Student: How does a nanobody grip a strand surface where hydrophobic side chains lie among both acidic and basic ones? That is the problem posed by this site on a single-stranded DNA-binding protein from Bacteroidota.

The target sequence is: MRGMNRVMLVGNLGKDPEVKILGDGISVARIQLATTEVFRDKDGTAKADTQWHTVIFWRGLAELAGKYLRKGSLVYVEGKMRYRKYEDKEGVMRYVAEVMANHLLMLDKRMSESKVDDSVEELLPF

The starting nanobody is: QVQLVESGGGLVQVGGSLRLSCVVSGSVYRILGAGWYRQAPGKRREMVADIYEGGDTKYAGSVKGRFTISRDNAKKTSYLQMNNVKPEDTGVYYCRLYSWDTYWGQGTQVTVSS

Predicted starting complex, target first:
Amino acid sequence: MRGMNRVMLVGNLGKDPEVKILGDGISVARIQLATTEVFRDKDGTAKADTQWHTVIFWRGLAELAGKYLRKGSLVYVEGKMRYRKYEDKEGVMRYVAEVMANHLLMLDKRMSESKVDDSVEELLPF
Amino acid sequence: QVQLVESGGGLVQVGGSLRLSCVVSGSVYRILGAGWYRQAPGKRREMVADIYEGGDTKYAGSVKGRFTISRDNAKKTSYLQMNNVKPEDTGVYYCRLYSWDTYWGQGTQVTVSS
């Protein structure tokens, strides 16, 4: 093993997934995932630090994301961090970070189907 | 503006080879893959070959073993190597860029002479 590249996130979707079907029926999906950490500063004031992550799913995971996820869905995702660059329409080089997901867990009990578990509490961003 | 420009089309003898190129110009936020499609007169445009992010490829059964798709990411170019061409390979060849938006080239004619 020459190194490790792993990202693990728990958070809420900021909007519905974008799903695209490519040429031979291969699915790809993109979500915007918010992770929020709540803390108090030295003055005791409550603060929130929200970070936004672009997460990409391929094939079966993309199909699951498109079928079950919606704006506000609470998920755990795990994958690899990928960096890339592109030149925007003004000629400026832009850098993008994306999580290439290989695991998805749905933490919203509404996504756990019609089976209701009254002991399960919907988790909010950390 | 995003433009896809095909080149390398033309006349080729049965059994011969031809290499098509597709250069992407302009700003594309995310490239998910590339493909080549073709359309014979009076027929629907059909998939010939796809290549996806990560290198996976897919071919139409009629060209498998004869055609090869590849990419050069540094040049923002995809290629279709056409070997052992047959008369039924005649048509207009279009490159396609898979992105969150759909992009097509204007097409390049390939004619296989008998």
């Amino acid at each position: 093993m020459r190194g490790m590249n792993r990202v693990m996130l728990v958070g809420n979707l900021g909007k519905d997934p974008e799903v695209k079907i490519l040429g031979d029926g291969i699915s790809v999906a993109r979500i915007q995932l918010a992770t929020t950490e709540v803390f108090r500063d030295k003055d005791g004031t409550a603060k929130a630090d929200t970070q936004w992550h672009t997460v990409i799913f391929w094939r079966g995971l993309a199909e699951l994301a498109g079928k079950y996820l919606r704006k506000g869905s609470l998920v755990y995702v795990e994958g690899k961090m990928r960096y890339r660059k592109y030149e925007d329409k003004e000629g400026v080089m832009r850098y993008v970070a994306e999580v290439m997901a290989n695991h998805l867990l749905m933490l919203d009990k509404r996504m756990s189907e019609s089976k209701v578990d009254d002991s399960v509490e919907e988790l909010l961003p950390f | 503006q995003v433009q896809l420009v095909e080149s390398g089309g033309g006349l080729v003898q049965v059994g011969g080879s031809l290499r098509l190129s597709c250069v992407v110009s302009g700003s594309v936020y995310r490239i998910l893959g590339a493909g080549w499609y073709r359309q014979a007169p009076g027929k629907r445009r059909e998939m010939v070959a796809d290549i996806y992010e990560g290198g996976d490829t897919k071919y139409a059964g009629s060209v498998k073993g004869r055609f090869t798709i590849s990419r050069d990411n540094a040049k923002k170019t995809s290629y279709l190597q056409m070997n052992n061409v047959k008369p039924e390979d005649t048509g207009v060849y279009y490159c396609r860029l898979y992105s969150w938006d759909t992009y097509w080239g204007q097409g390049t004619q390939v004619t296989v002479s008998s």

Tutor: It has to match both shape and charge. All structures and binding changes here are computational predictions, not observations. Numbering runs sequentially along each chain, without an antibody scheme. Each round makes substitutions in the parent sequence, the best binder so far.

Student: Round one makes S27H, K58H and W100S. Binder S27 hydrogen-bonds to the target's E87 backbone, K58 pairs with target D24, and W100 lies against target E18, K20, V28, A29 and R30. What happens?

Tutor: The set is predicted to be strongly deleterious, and no reliable binding pose emerges. Losing tryptophan's broad surface is a plausible cause, though the three effects cannot be separated.

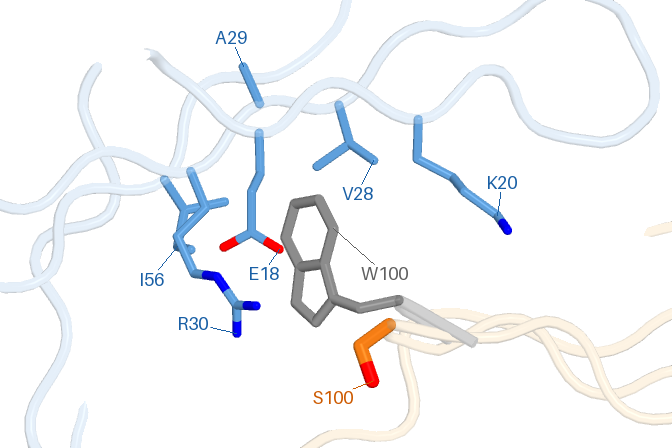
W100S is overlaid on the parent's pose near target E18, K20 and V28, with the old side chain gray, the new one orange and target residues blue. Each close-up shows one of several predicted models, with close polar atoms joined by dashes; the text counts only contacts that most of the models share.

Student: Round two makes Y29R, R30Y and T102L. Binder Y29 touches target R84, Y86 and V96, binder R30 forms a salt bridge with target E98, and T102 hydrogen-bonds to target K20.

Tutor: Predicted affinity is far lower, with no dependable placement. Two polar partners are removed, and the new arginine may be repelled by target R84.

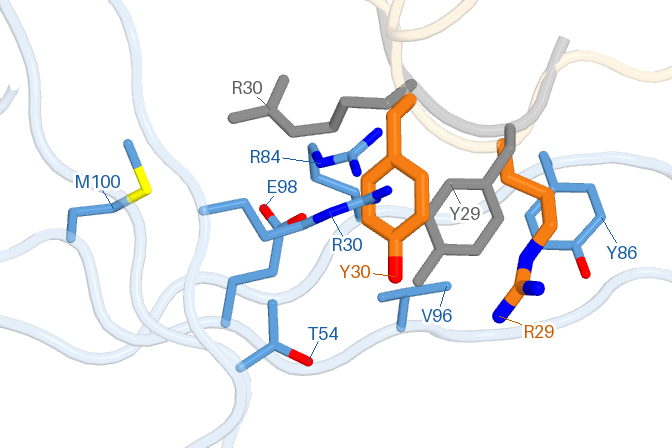
R30Y and Y29R are shown with target R84, Y86 and E98.

Student: Round three combines Y98D and W100F in CDR3. Y98 rests on target L22 and G23, and W100 covers the patch around target K20.

Tutor: This is predicted to be highly damaging. The binder adopts a different pose, with D98 by target L64, K67 and Y68, and F100 on target H103 and L105. Aspartate probably suits the original nonpolar contact poorly.

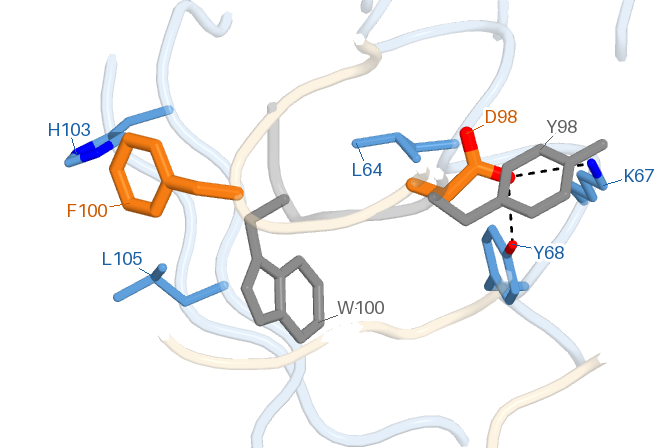
W100F and Y98D appear by target K67, Y68 and H103, with the parent overlaid on the new pose.

Student: What about Y52L and Y98Q in round four? Both tyrosines touch target L22, and Y52 also reaches target I26.

Tutor: The predicted effect is strongly negative, leaving no credible pose. Removing both rings may leave too little packing around target L22.

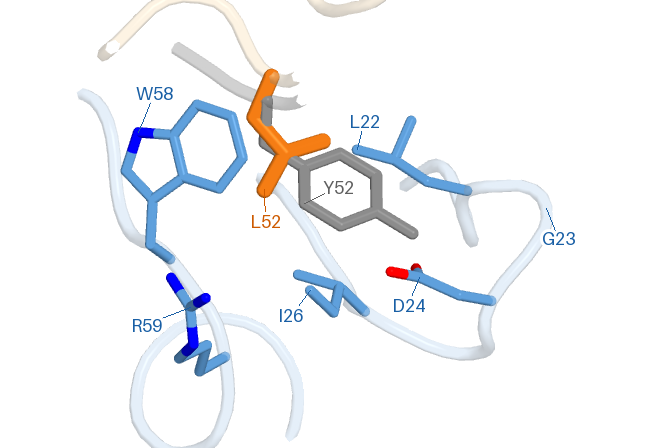
Y52L is shown with target L22, I26 and W58.

Student: Round five makes E53M and K58T in CDR2, where E53 lies against target W58 and K58 pairs with target D24.

Tutor: These are expected to reduce affinity greatly, and the complex cannot be modelled with confidence. Losing the charge pair may contribute, but neither substitution is tested alone.

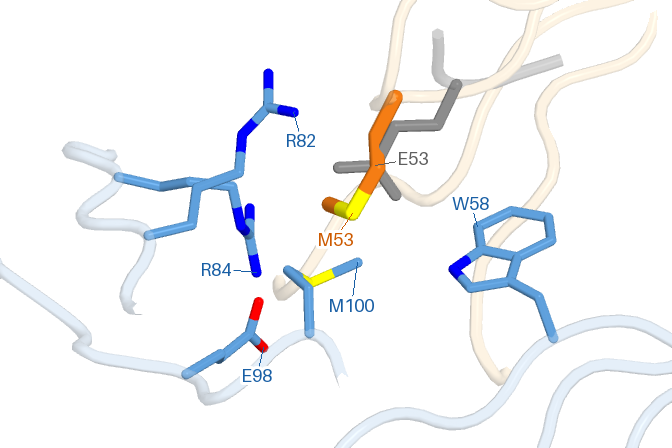
E53M is shown with target W58, R82 and R84.

Student: Round six makes S27T and L32Y in CDR1. S27 sits along target E87, D88 and K89, and L32 touches target V28 and W58.

Tutor: Predicted affinity is lower. T27 adds a hydrogen bond to the target's D88 backbone and Y32 reaches target L22, but W100 loses target V28 and A29 while gaining V19. The new side chains may disturb neighbouring packing.

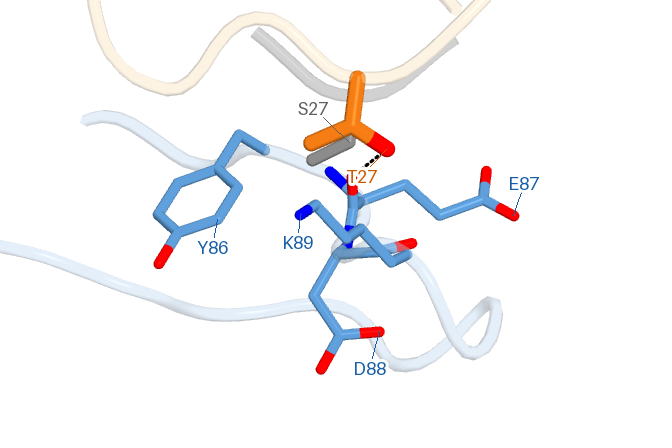
S27T is shown with target E87, D88 and K89.

Student: Round seven pairs R30Y with L32Y. The binder's arginine contacts target R84 and E98, and its leucine meets target V28 and W58.

Tutor: The pair is predicted to be severely deleterious, with no trustworthy pose. L32Y still allows a pose in round six, so suspicion falls on losing the salt bridge to target E98.

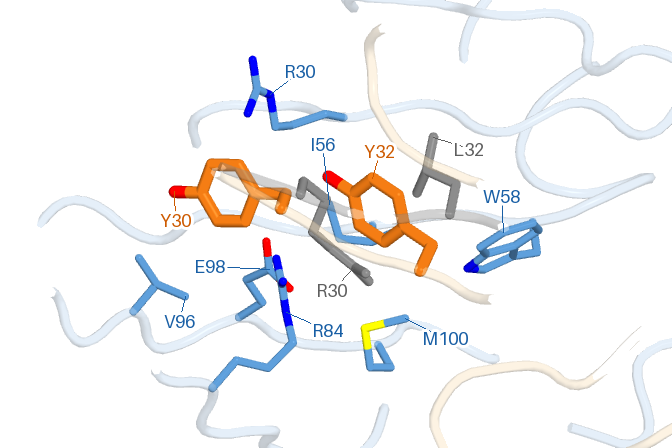
R30Y and L32Y are shown with target W58, R84 and E98.

Student: Round eight makes R30F, Y52T and D56G. Binder R30 and D56 pair with target E98 and R59 respectively, while Y52 touches target L22 and I26.

Tutor: Predicted affinity is much lower, and the binder's placement is unresolved. Giving up two salt bridges and a ring contact together probably costs too much.

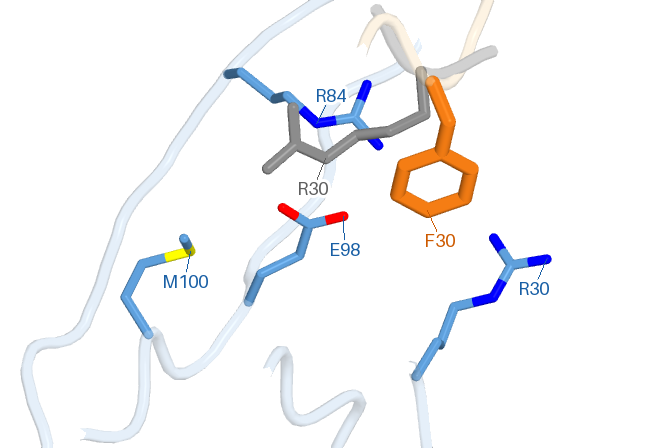
R30F is overlaid on the parent's pose near target R84, E98 and M100.

Student: Round nine makes Y29E and T102D. Y29 lies on target Y86 and V96, with a backbone hydrogen bond to target R84, and T102 bonds to target K20.

Tutor: These are predicted to be beneficial, and both enter the parent sequence. E29 keeps the backbone bond and the Y86 contact, and adds salt bridges to target R30 and R84. D102 only grazes target K20. Acids plausibly complement these basic residues, though each one's share is unknown.

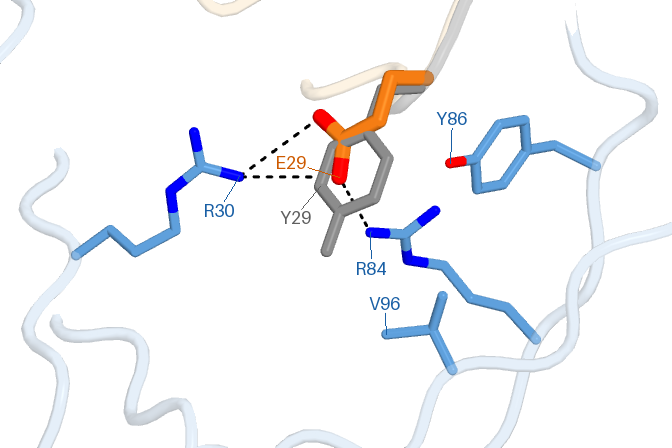
Y29E is shown with target R30, R84 and Y86.

Student: Round ten makes D50R, Y52L and K58R. In this parent, D50 just brushes target G23, Y52 touches target L22, I26 and W58, and K58 scarcely reaches target D24.

Tutor: The trio is expected to enhance affinity and is carried forward. Both arginines form salt bridges with target D24, while L52 retains only target W58. Better charge pairing seems to outweigh the reduced packing and the closeness of R50 to target R59.

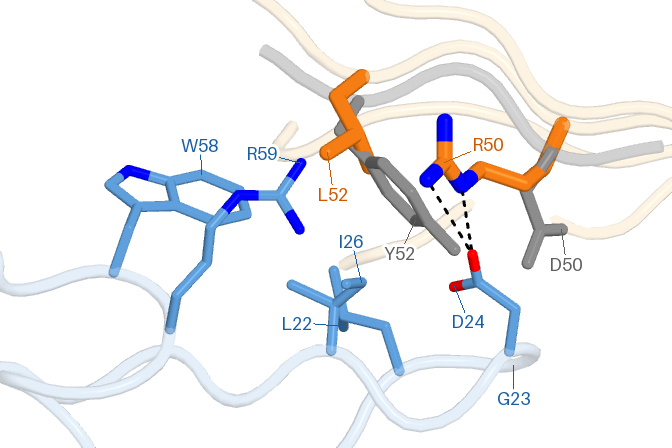
Y52L and D50R are shown with target D24, W58 and R59.

Student: How do E53Y and Y98R fare in round eleven? E53 contacts target W58, and Y98 contacts target L22.

Tutor: They are predicted to be very damaging, yielding no convincing pose. Arginine may be a poor replacement for a ring against leucine, although E53Y could also be responsible.

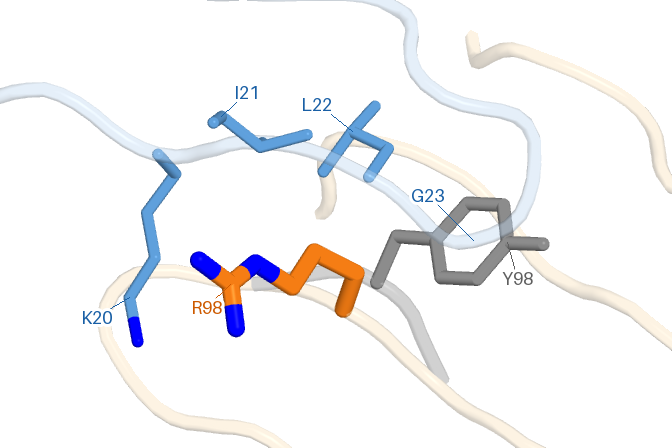
Y98R is overlaid on the parent's pose near target K20, L22 and G23.

Student: Round twelve makes S27E and D56Y. S27 bonds to the target's E87 backbone, and D56 pairs with target R59.

Tutor: The predicted effect is negative. E27 touches target E87 without the hydrogen bond, and Y56 finds no lasting partner. The two lost polar interactions likely explain the decline.

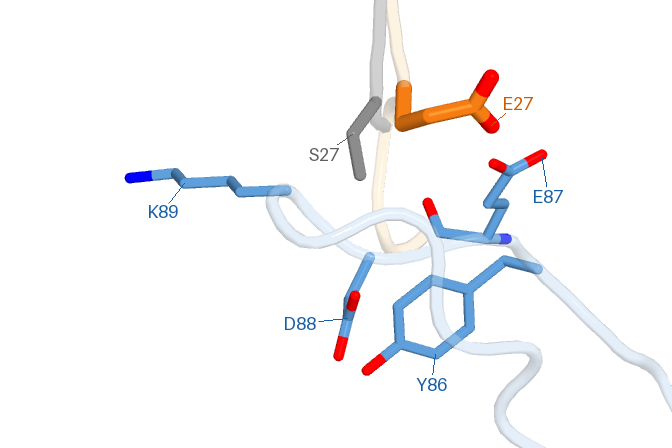
S27E is shown with target E87, D88 and K89.

Student: Round thirteen makes L32F and W100F. L32 touches target V28 and W58, while W100 spans target E18, V19, K20, V28, A29 and R30.

Tutor: This is predicted to be advantageous and becomes the parent sequence. F32 keeps leucine's partners, and F100 gives up only target V28 and A29. The contacts alone do not explain the gain; perhaps the two rings share the space better. It also suggests that Y98D is the liability in round three.

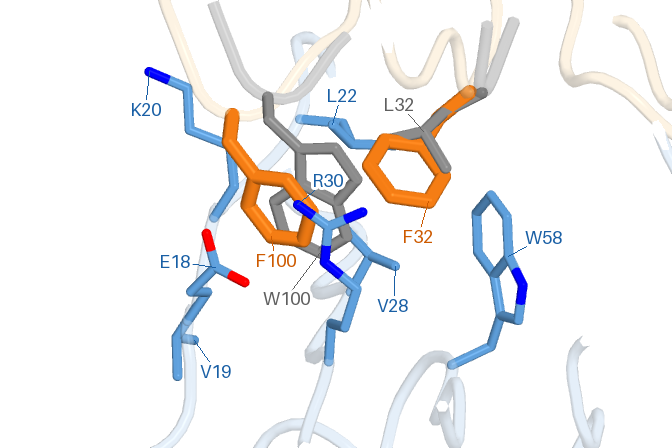
W100F and L32F are shown with target K20, V28 and W58.

Student: Round fourteen makes S27L, S99A and F100L. S27 bonds to the target's E87 backbone, S99 skims target K20, and F100 covers target E18, V19, K20 and R30.

Tutor: The combination is expected to reduce affinity. L27 loses the hydrogen bond, A99 remains marginal, and L100 holds only target E18. Leucine probably cannot replace either the hydroxyl or the flat ring.

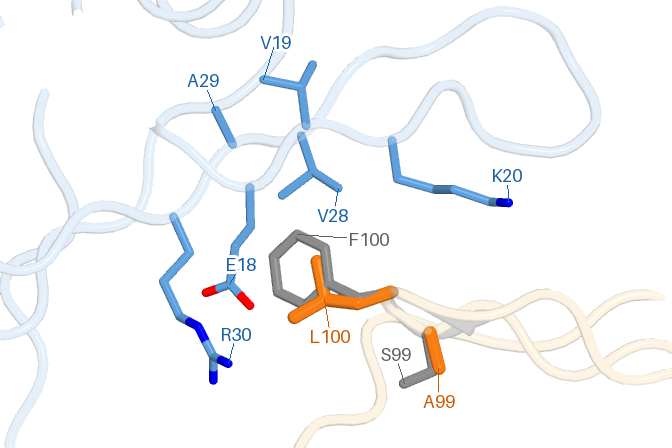
F100L and S99A are shown with target E18, K20 and R30.

Student: Round fifteen makes S27R, E29L and D56W. S27 meets the target's E87 backbone, E29 pairs with target R30 and R84, and D56 with target R59.

Tutor: Predicted affinity is far lower. R27 and W56 make no stable target contact, and L29 hardly reaches target R84. Extra bulk apparently cannot make up for the lost polar pairing.

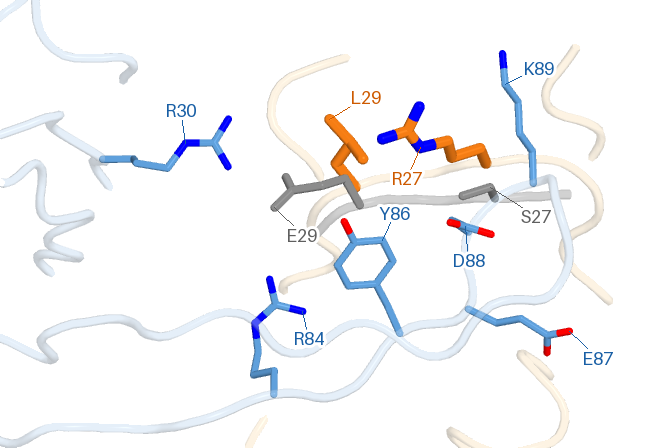
E29L and S27R are shown with target R30, R84 and E87.

Student: Round sixteen makes F32I, Y98F and F100Y. F32 touches target V28 and W58, Y98 meets target L22 and G23, and F100 covers the patch around target K20.

Tutor: These are predicted to be strongly deleterious, with no reliable pose to reveal why. Isoleucine's branching, the removed hydroxyl or the added one could each upset the fit.

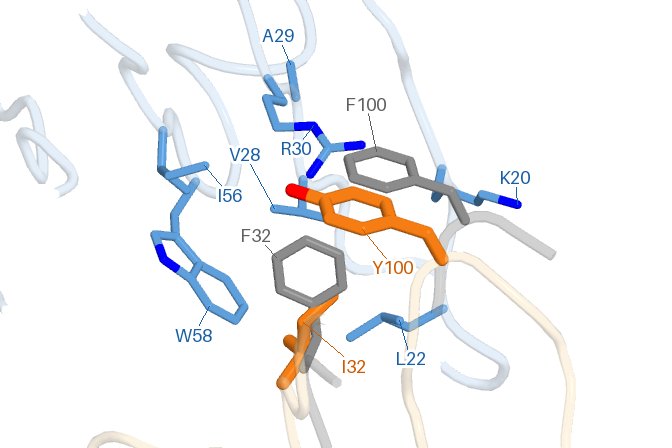
F100Y and F32I are shown with target K20, V28 and W58.

Student: Which design comes out best overall?

Tutor: The one from round thirteen, carrying Y29E, L32F, D50R, Y52L, K58R, W100F and T102D. Its predicted affinity is far higher than the starting nanobody's, and its confidently modelled interface includes a salt bridge from D102 to target K20.

Its sequence is: QVQLVESGGGLVQVGGSLRLSCVVSGSVERIFGAGWYRQAPGKRREMVARILEGGDTRYAGSVKGRFTISRDNAKKTSYLQMNNVKPEDTGVYYCRLYSFDDYWGQGTQVTVSS

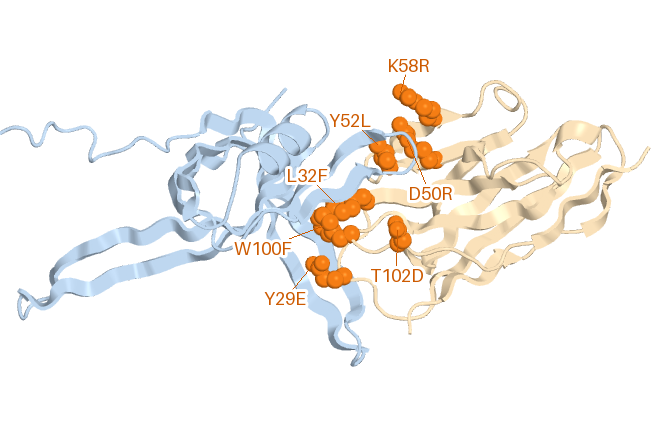
The final complex shows the target in pale blue and the binder in pale orange, with side chains that differ from the start as orange spheres.

Student: So what does this target want from a binder?

Tutor: The predictions favor hydrophobic packing combined with locally matched charges. For packing, they favor phenylalanine at binder 32 against target V28 and W58, tyrosine at 98 on target L22, and phenylalanine at 100 across target E18 to K20. Binder L52 and E53 also rest on target W58.

For charge, they favor acids at binder 29, facing target R30 and R84, at 56, facing target R59, and at 102, facing target K20. Arginines suit binder 30, opposite target E98, and 50 and 58, opposite target D24. A small serine at 27 bonds to the target backbone.

They disfavor combinations that remove these salt bridges, put bulky residues at 27 or strip the rings from 98 and 100, and even conservative changes around the rings can be costly. Because the substitutions always come in groups, each single preference remains an inference.